The binder covers a mostly helical surface of the anti-anti-sigma factor from Pontibacter akesuensis. Leucine and valine side chains there offer nonpolar contact, while threonine, serine, arginine and acidic residues offer hydrogen bonds and charge. The binder is a nanobody of 120 residues, with three binding loops called CDR1, CDR2 and CDR3. No experiment stands behind the structures or outcomes described here; all are computed predictions.

Target sequence: MGVAVQHMGDYSLVVADGHVDAADCQALGKAINQAGLSLHGNVWVDCERVASISTEALRAVLSLSSTADKTGVALVFYQLSPALKEVMRDSRLDSVLHIVPSIAEAGKMCRKGRGL

Starting nanobody: EVQLAESGGGLVEPGGSLRLSCAASGRISSIYFMGWGRQAPGKQRELVATITGGGYTDYVDSVKGRFTISRDNAKNTVYLQMNSLKPEDTAVYYCNADVLTGGGDIISSWGQGTQVTVSS

Backbone model:
Amino acid sequence: MGVAVQHMGDYSLVVADGHVDAADCQALGKAINQAGLSLHGNVWVDCERVASISTEALRAVLSLSSTADKTGVALVFYQLSPALKEVMRDSRLDSVLHIVPSIAEAGKMCRKGRGL
Amino acid sequence: EVQLAESGGGLVEPGGSLRLSCAASGRISSIYFMGWGRQAPGKQRELVATITGGGYTDYVDSVKGRFTISRDNAKNTVYLQMNSLKPEDTAVYYCNADVLTGGGDIISSWGQGTQVTVSS
Repeated sequence: MGVAVQHMGDYSLVVADGHVDAADCQALGKAINQAGLSLHGNVWVDCERVASISTEALRAVLSLSSTADKTGVALVFYQLSPALKEVMRDSRLDSVLHIVPSIAEAGKMCRKGRGL
Repeated sequence: EVQLAESGGGLVEPGGSLRLSCAASGRISSIYFMGWGRQAPGKQRELVATITGGGYTDYVDSVKGRFTISRDNAKNTVYLQMNSLKPEDTAVYYCNADVLTGGGDIISSWGQGTQVTVSS
């Protein structure tokens, strides 16, 4: 199981599948760093096929969310299962992460010009 | 800006118990994760137990059923109850926390460590 990254011009699409552990989050970290070098840094994470996530992966996601904020990267997660949403709520990551229902909603959170 | 203070380590015989505690202090808005890692001589530090703000816990296999992590959110304190201790549990135990500081930064902090020695 794992994480695959596709570059779509204006954003990087990260597709997560199966059991997500801390090692899988390295690919997400690379995508965020690469997006941070662009004027319109966007990373969207498709969670539809995520079955489970380890606590260490949750900690990695928290750290990566902080990195994205500091570098002006819009990091958005979408299509979380009800079980995964509850995990995010129990860990309080739902107050930090940008979680939306669909890719259409992810597009509305796209940053323009990395405005400062 | 965030300080973690461990206590409760010591020397114990195999099969014995110890309770570690760690208090987080400083300019803290929120604590997302607290946990315990350990480092045996000549080894890399490893996490052994983690607890979320909502009380969800996770353990490495080698301590499941023997160690219990808990927290007191009012005191920003995490505990590790260690039962049925074995010589391979001998290590320096470090407290860890992932914290939103009062200054708005998300950081991961480690304490100074407390020695646990299990020998007859």

Residues are numbered sequentially along each chain, not by an antibody scheme. Each step makes one substitution in the parent, meaning the best nanobody so far.

## Y32H in CDR1

Does Y32H give the target a stronger partner than the starting design? No, the prediction is for an equivalent one.

The binder's Tyr32 rests against the target's Leu62, Arg92 and Val96. Histidine keeps the first two contacts, loses Val96 and adds a hydrogen bond to the backbone of the target's Ser91. The new bond may offset the smaller ring's shorter reach. The parent keeps Tyr32.

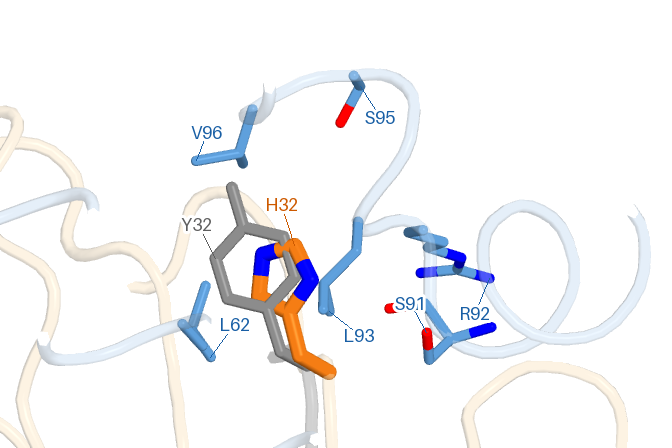
Y32H near the target's Leu62, Ser91, Arg92 and Val96, with the old side chain in gray, the new one in orange and target residues in blue. Dashes in these pictures mark polar contacts in a single prediction; the discussion ignores those that don't recur across predictions.

## G54P in CDR2

Does G54P improve the binder's affinity for the target? No, predicted affinity drops sharply.

The binder's Gly54 forms a backbone-to-backbone hydrogen bond with the target's Asp90. With proline, no reliable binding pose emerges. Proline has no amide hydrogen and restricts the backbone, so it may be incompatible with the shape of this loop.

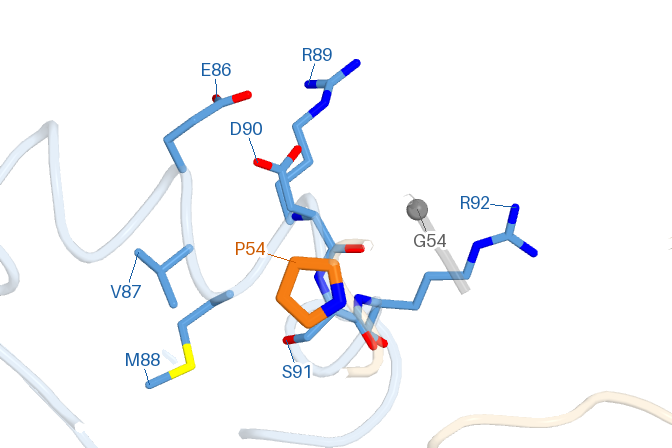
G54P laid onto the parent's pose, beside the target's stretch from Glu86 to Arg92.

## T50P in CDR2

Will T50P let the binder engage the target more strongly? No, it is modelled to engage about as strongly.

Proline lies against the target's Thr55, as threonine does. Elsewhere, the binder's Tyr56 gains a hydrogen bond to the target's Ile53 backbone and contacts with its Thr55 and Leu58, while the binder's Asp58 stops packing against Thr55. The rearrangement brings no clear benefit, and Thr50 stays.

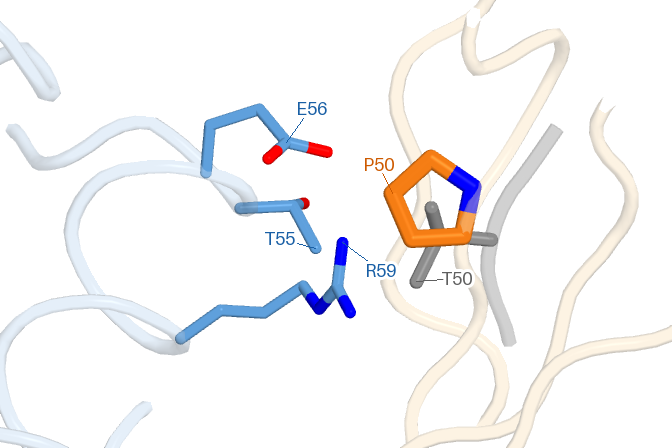
T50P with the target's Thr55, Glu56 and Arg59.

## T57N in CDR2

Is T57N a gain or a loss for binding? A gain, by the prediction.

The binder's Thr57 has no consistent contact with the target, and asparagine only grazes the target's Thr55. Next door, the binder's Tyr56 gains a hydrogen bond to the target's Ile53 backbone and settles against its Thr55 and Leu58, while the binder's Phe33 loses touch with Thr55. The benefit may be indirect, but the same Tyr56 contacts appear with T50P without a gain, so they are an incomplete explanation. T57N is carried forward.

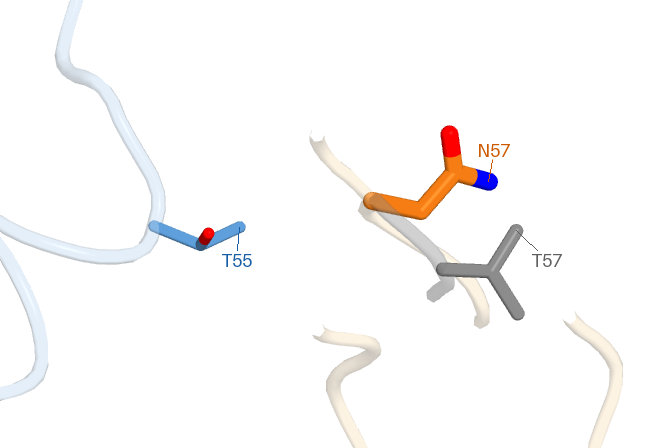
T57N beside the target's Thr55.

## Y32V in CDR1

Does Y32V offer the target a stronger partner than the parent? No, it is predicted to be a weaker one.

The binder's Tyr32 spans the target's Leu62, Arg92 and Val96, whereas the valine variant cannot be placed with confidence. Valine is nonpolar but short and branched, and probably cannot cover the surface that a flat ring does.

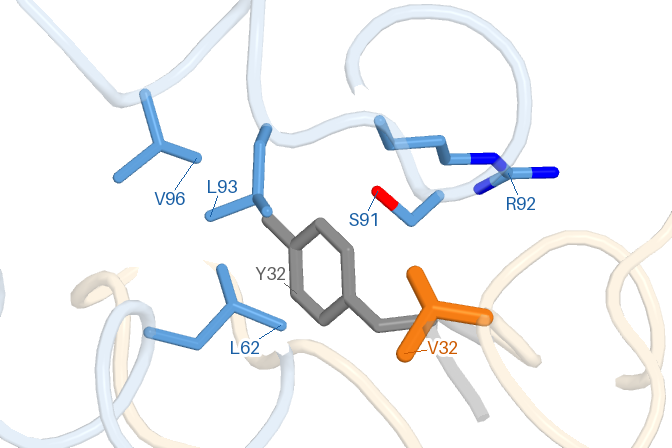
Y32V with the target's Leu62, Arg92, Leu93 and Val96.

## G54A in CDR2

Does affinity improve with G54A? No, computed affinity drops.

In the parent, Gly54 bonds through its backbone to the target's Asp90. Adding just a methyl group leaves the pose uncertain. The loop may lack room for a side chain, or may need backbone angles that only glycine adopts easily.

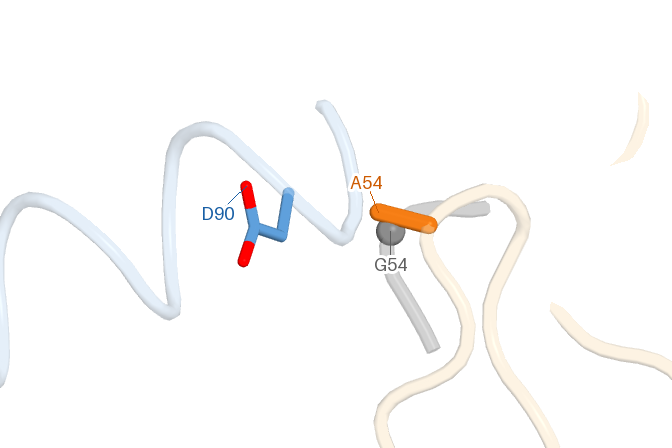
G54A beside the target's Asp90.

## G54S in CDR2

Will G54S let the binder hold the target more strongly? No, far less strongly in the prediction.

Serine brings a hydroxyl that could in principle bond to the target's Asp90, yet no dependable pose replaces glycine's backbone contact. With proline, alanine and serine all faring worse, the likely requirement is the absence of a side chain.

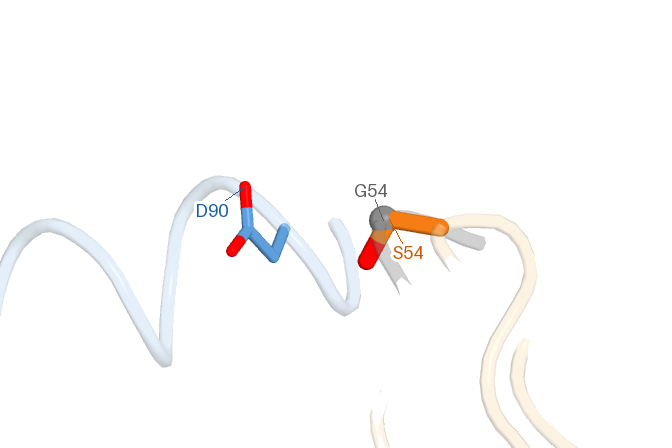
G54S beside the target's Asp90.

## D58T in CDR2

Is the D58T variant a gain or a loss for binding? It is computed to be a loss.

The binder's Asp58 sits against the target's Thr55 and hydrogen-bonds to both its backbone and its side chain. The threonine variant has no well-defined pose. A carboxylate can accept several hydrogen bonds at once, which a lone hydroxyl probably cannot match here.

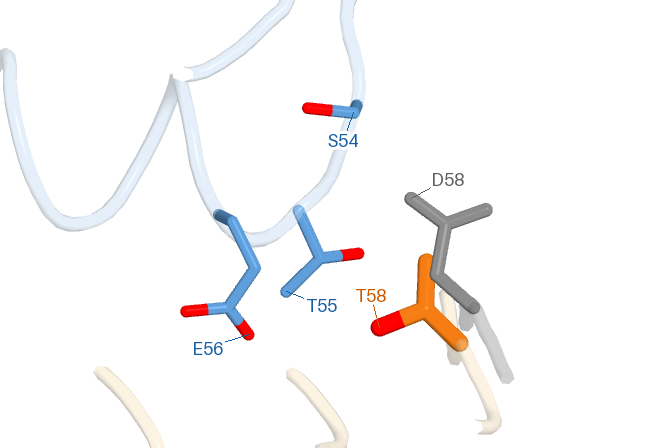
D58T with the target's Ser54, Thr55 and Glu56.

## N57D in CDR2

Does N57D give the target a stronger partner than the parent? No, a weaker one is expected.

The binder's Asn57 brushes the target's Thr55, and aspartate makes no lasting contact. So faint a change explains little. Since the two side chains are nearly the same shape, the added negative charge beside the binder's own Asp58 is a possible cause.

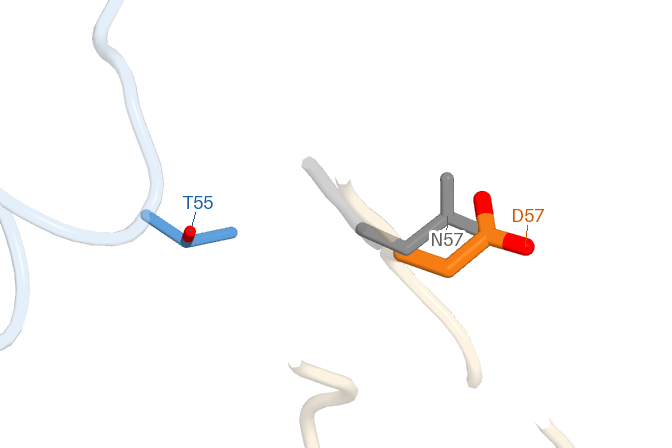
N57D beside the target's Thr55.

## S30G in CDR1

Does S30G improve this binder's affinity? No, predicted affinity is steady.

The binder's Ser30 hydrogen-bonds to the target's Arg92, whereas glycine hardly reaches it. That bond seems to contribute little, perhaps because water can satisfy both partners about as well. The parent keeps Ser30.

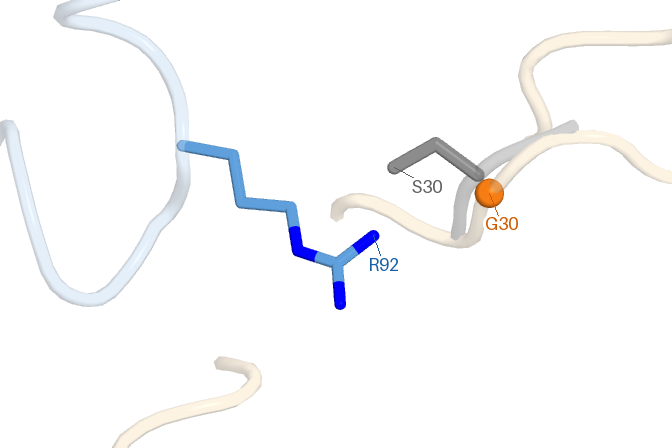
S30G beside the target's Arg92.

## T52Y in CDR2

Will T52Y let the binder engage the target more strongly? No, it is predicted to engage much less strongly.

In the parent, Thr52 lies against the target's Ser91. With tyrosine, no trustworthy pose is found. A long, rigid ring is probably too much for a space occupied by a compact side chain.

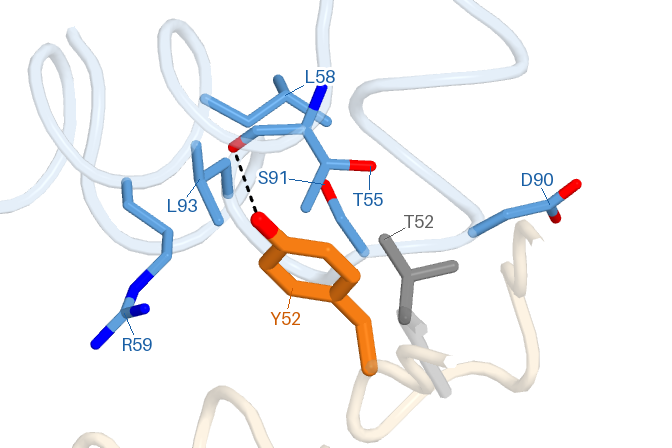
T52Y with the target's Thr55, Leu58, Asp90, Ser91 and Leu93.

## F33Y in CDR1

Does binding gain or lose from F33Y? The computed result is a large loss.

The binder's Phe33 nestles among the target's Leu58, Arg59, Leu62, Ser91 and Leu93. Tyrosine adds only a hydroxyl, yet the variant cannot be positioned reliably. That hydroxyl would plausibly crowd the leucines or be buried without a hydrogen-bond partner.

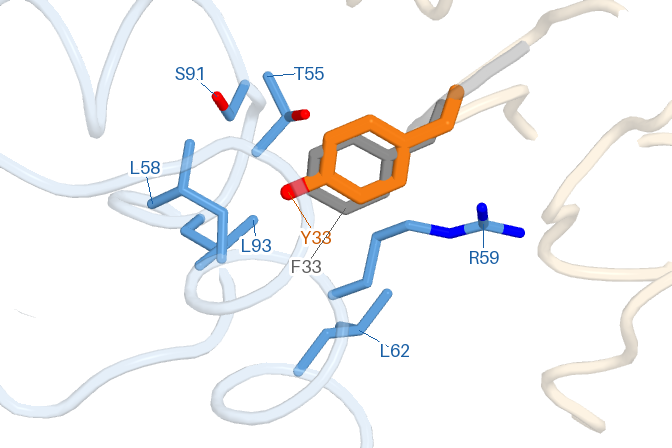
F33Y with the target's Leu58, Arg59, Leu62, Ser91 and Leu93.

## F33K in CDR1

Does F33K make a stronger partner for the target than the parent? No, a far weaker one, as modelled.

Phenylalanine's contacts again give way to an uncertain pose. Lysine would bring a positive charge among the target's leucines and close to its Arg59. Together with F33Y, this suggests that the site needs a wholly nonpolar side chain.

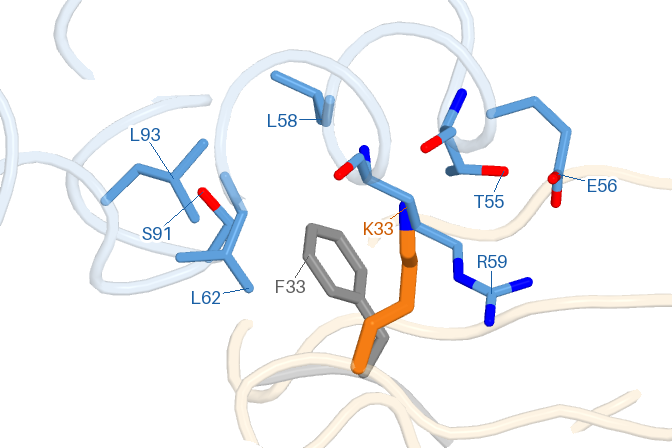
F33K laid onto the parent's pose, with the target's Leu58, Arg59, Leu62 and Leu93.

## Y32Q in CDR1

Does Y32Q improve affinity for the target? No, modelled affinity drops.

Glutamine removes the ring that lies on the target's Leu62, Arg92 and Val96, and no clear pose remains. Histidine is tolerated at this position in the starting design, while valine and glutamine fall short of their parent, so a flat aromatic face seems to be what matters.

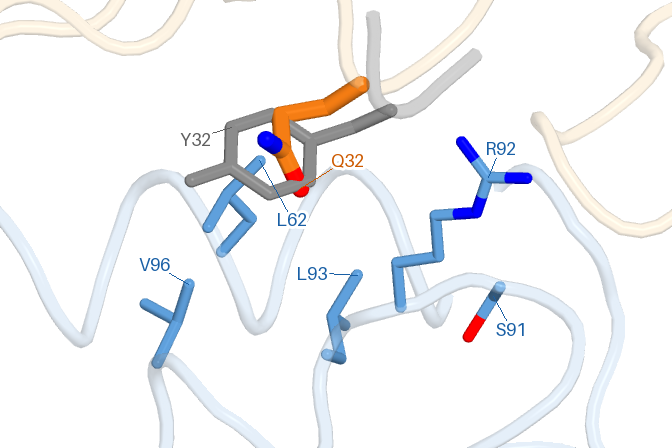
Y32Q with the target's Leu62, Arg92, Leu93 and Val96.

## T52L in CDR2

Will T52L let the binder engage the target more strongly? Yes, more strongly, according to the prediction.

Leucine keeps threonine's contact with the target's Ser91. Elsewhere, the binder's Tyr32 gains contact with the target's Leu93 and the binder's Asp98 closes against the target's Arg59, while the binder's Phe33 loses Ser91. Leucine may suit these partly nonpolar surroundings while fitting where tyrosine's ring cannot. T52L joins T57N in the parent.

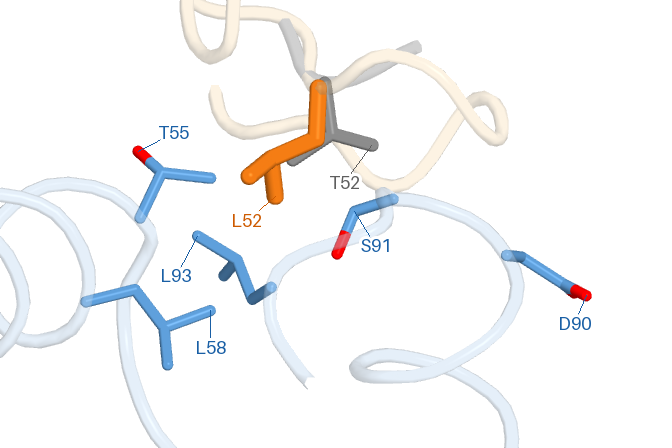
T52L with the target's Thr55, Leu58, Asp90, Ser91 and Leu93.

## Y56S in CDR2

Is Y56S a gain or a loss for binding? A large loss is predicted.

The binder's Tyr56 hydrogen-bonds to the target's Ile53 backbone and lies against its Thr55, Leu58 and Val87. Serine holds none of these contacts. The binder also loses the contact of Tyr32 with the target's Leu93, that of Leu47 with the target's Glu56, and the bond from Asp58 to the target's Thr55 backbone, gaining only a contact between Ile106 and the target's Ser66. The tyrosine thus appears to steady the wider interface.

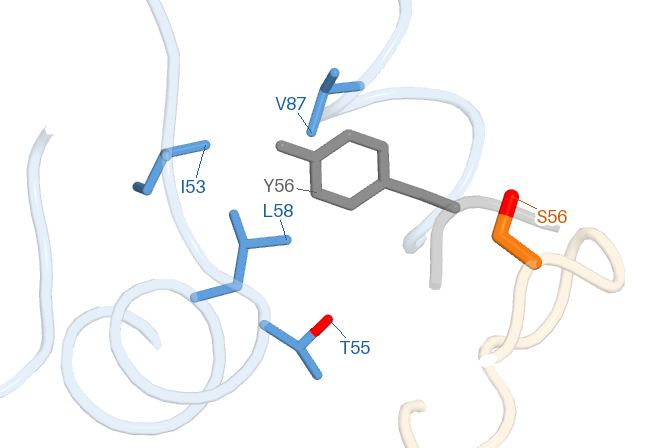
Y56S with the target's Ile53, Thr55, Leu58 and Val87.

## S30H in CDR1

Does S30H give the target a stronger partner than the parent? Yes, the prediction is for a stronger one.

In the current parent, Ser30 no longer has a consistent target contact. Histidine lies against the target's Arg92 and hydrogen-bonds both to it and to the target's Ser91 backbone, probably because its polar ring reaches farther. The backbone bond between the binder's Gly54 and the target's Asp90 disappears, which suggests that glycine's value lies more in its size or flexibility than in that bond. S30H is carried forward.

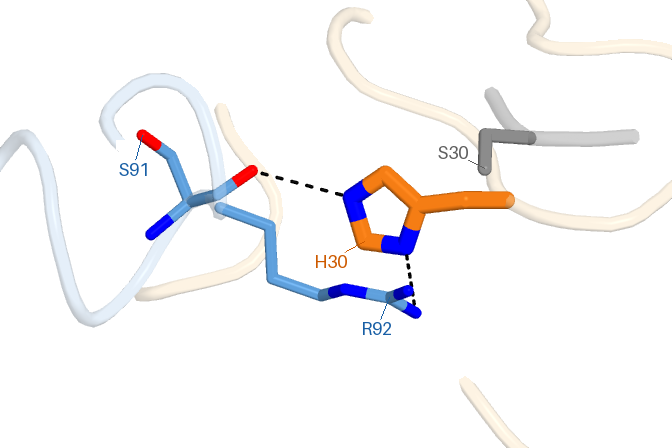
S30H with the target's Ser91 and Arg92.

## D98Y in CDR3

Does D98Y improve the binder's affinity? No, computed affinity drops steeply.

The binder's Asp98 lies against the target's Arg59 and forms a salt bridge with it. The tyrosine variant yields no reliable pose. It removes the complementary charge and adds bulk, and either could be responsible. Asp98 stays.

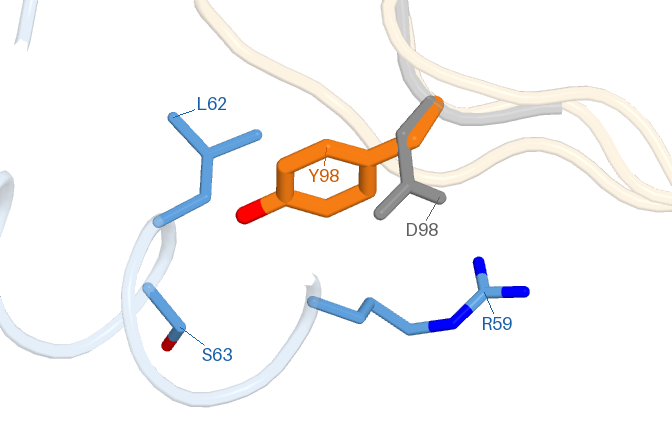
D98Y laid onto the parent's pose, with the target's Arg59, Leu62 and Ser63.

## The resulting design

The best design carries S30H, T52L and T57N. It is predicted to bind far better than the starting nanobody, with moderate confidence in the modelled interface.

Final sequence: EVQLAESGGGLVEPGGSLRLSCAASGRISHIYFMGWGRQAPGKQRELVATILGGGYNDYVDSVKGRFTISRDNAKNTVYLQMNSLKPEDTAVYYCNADVLTGGGDIISSWGQGTQVTVSS

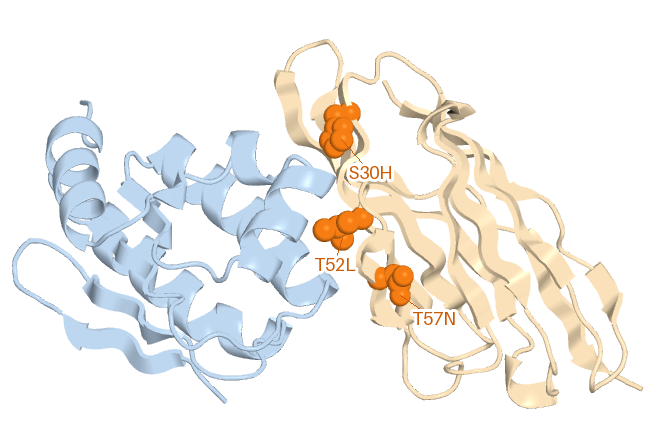
The whole final complex, with the target in pale blue, the binder in pale orange and the side chains of S30H, T52L and T57N as orange spheres.

## What does this target want from a binder?

The predictions favor aromatic rings over the target's nonpolar patch. The binder's Phe33 sits among the target's Leu58, Leu62 and Leu93, and its Tyr32 covers the target's Leu62, Arg92, Leu93 and Val96. The binder's Tyr56 combines broad contact with a hydrogen bond to the target's Ile53 backbone. At binder position 52, against the target's Thr55 and Ser91, a medium-sized aliphatic side chain does best of those tried.

Around these, the predictions favor matched polar groups on the binder: His30 for the target's Ser91 and Arg92, Asp58 for its Thr55, and Asp98 for its Arg59, which also hydrogen-bonds to the binder's Thr50 and Asn96. CDR2 does best with glycine at 54 and neutral asparagine at 57, although neither makes a steady target contact in the final model.

The changes to avoid in the binder, on these predictions, are a hydroxyl or charge at 33, loss of the ring at 32 or 56, a side chain at 54, a bulky ring at 52, a negative charge at 57, and replacement of the aspartate at 58 or 98.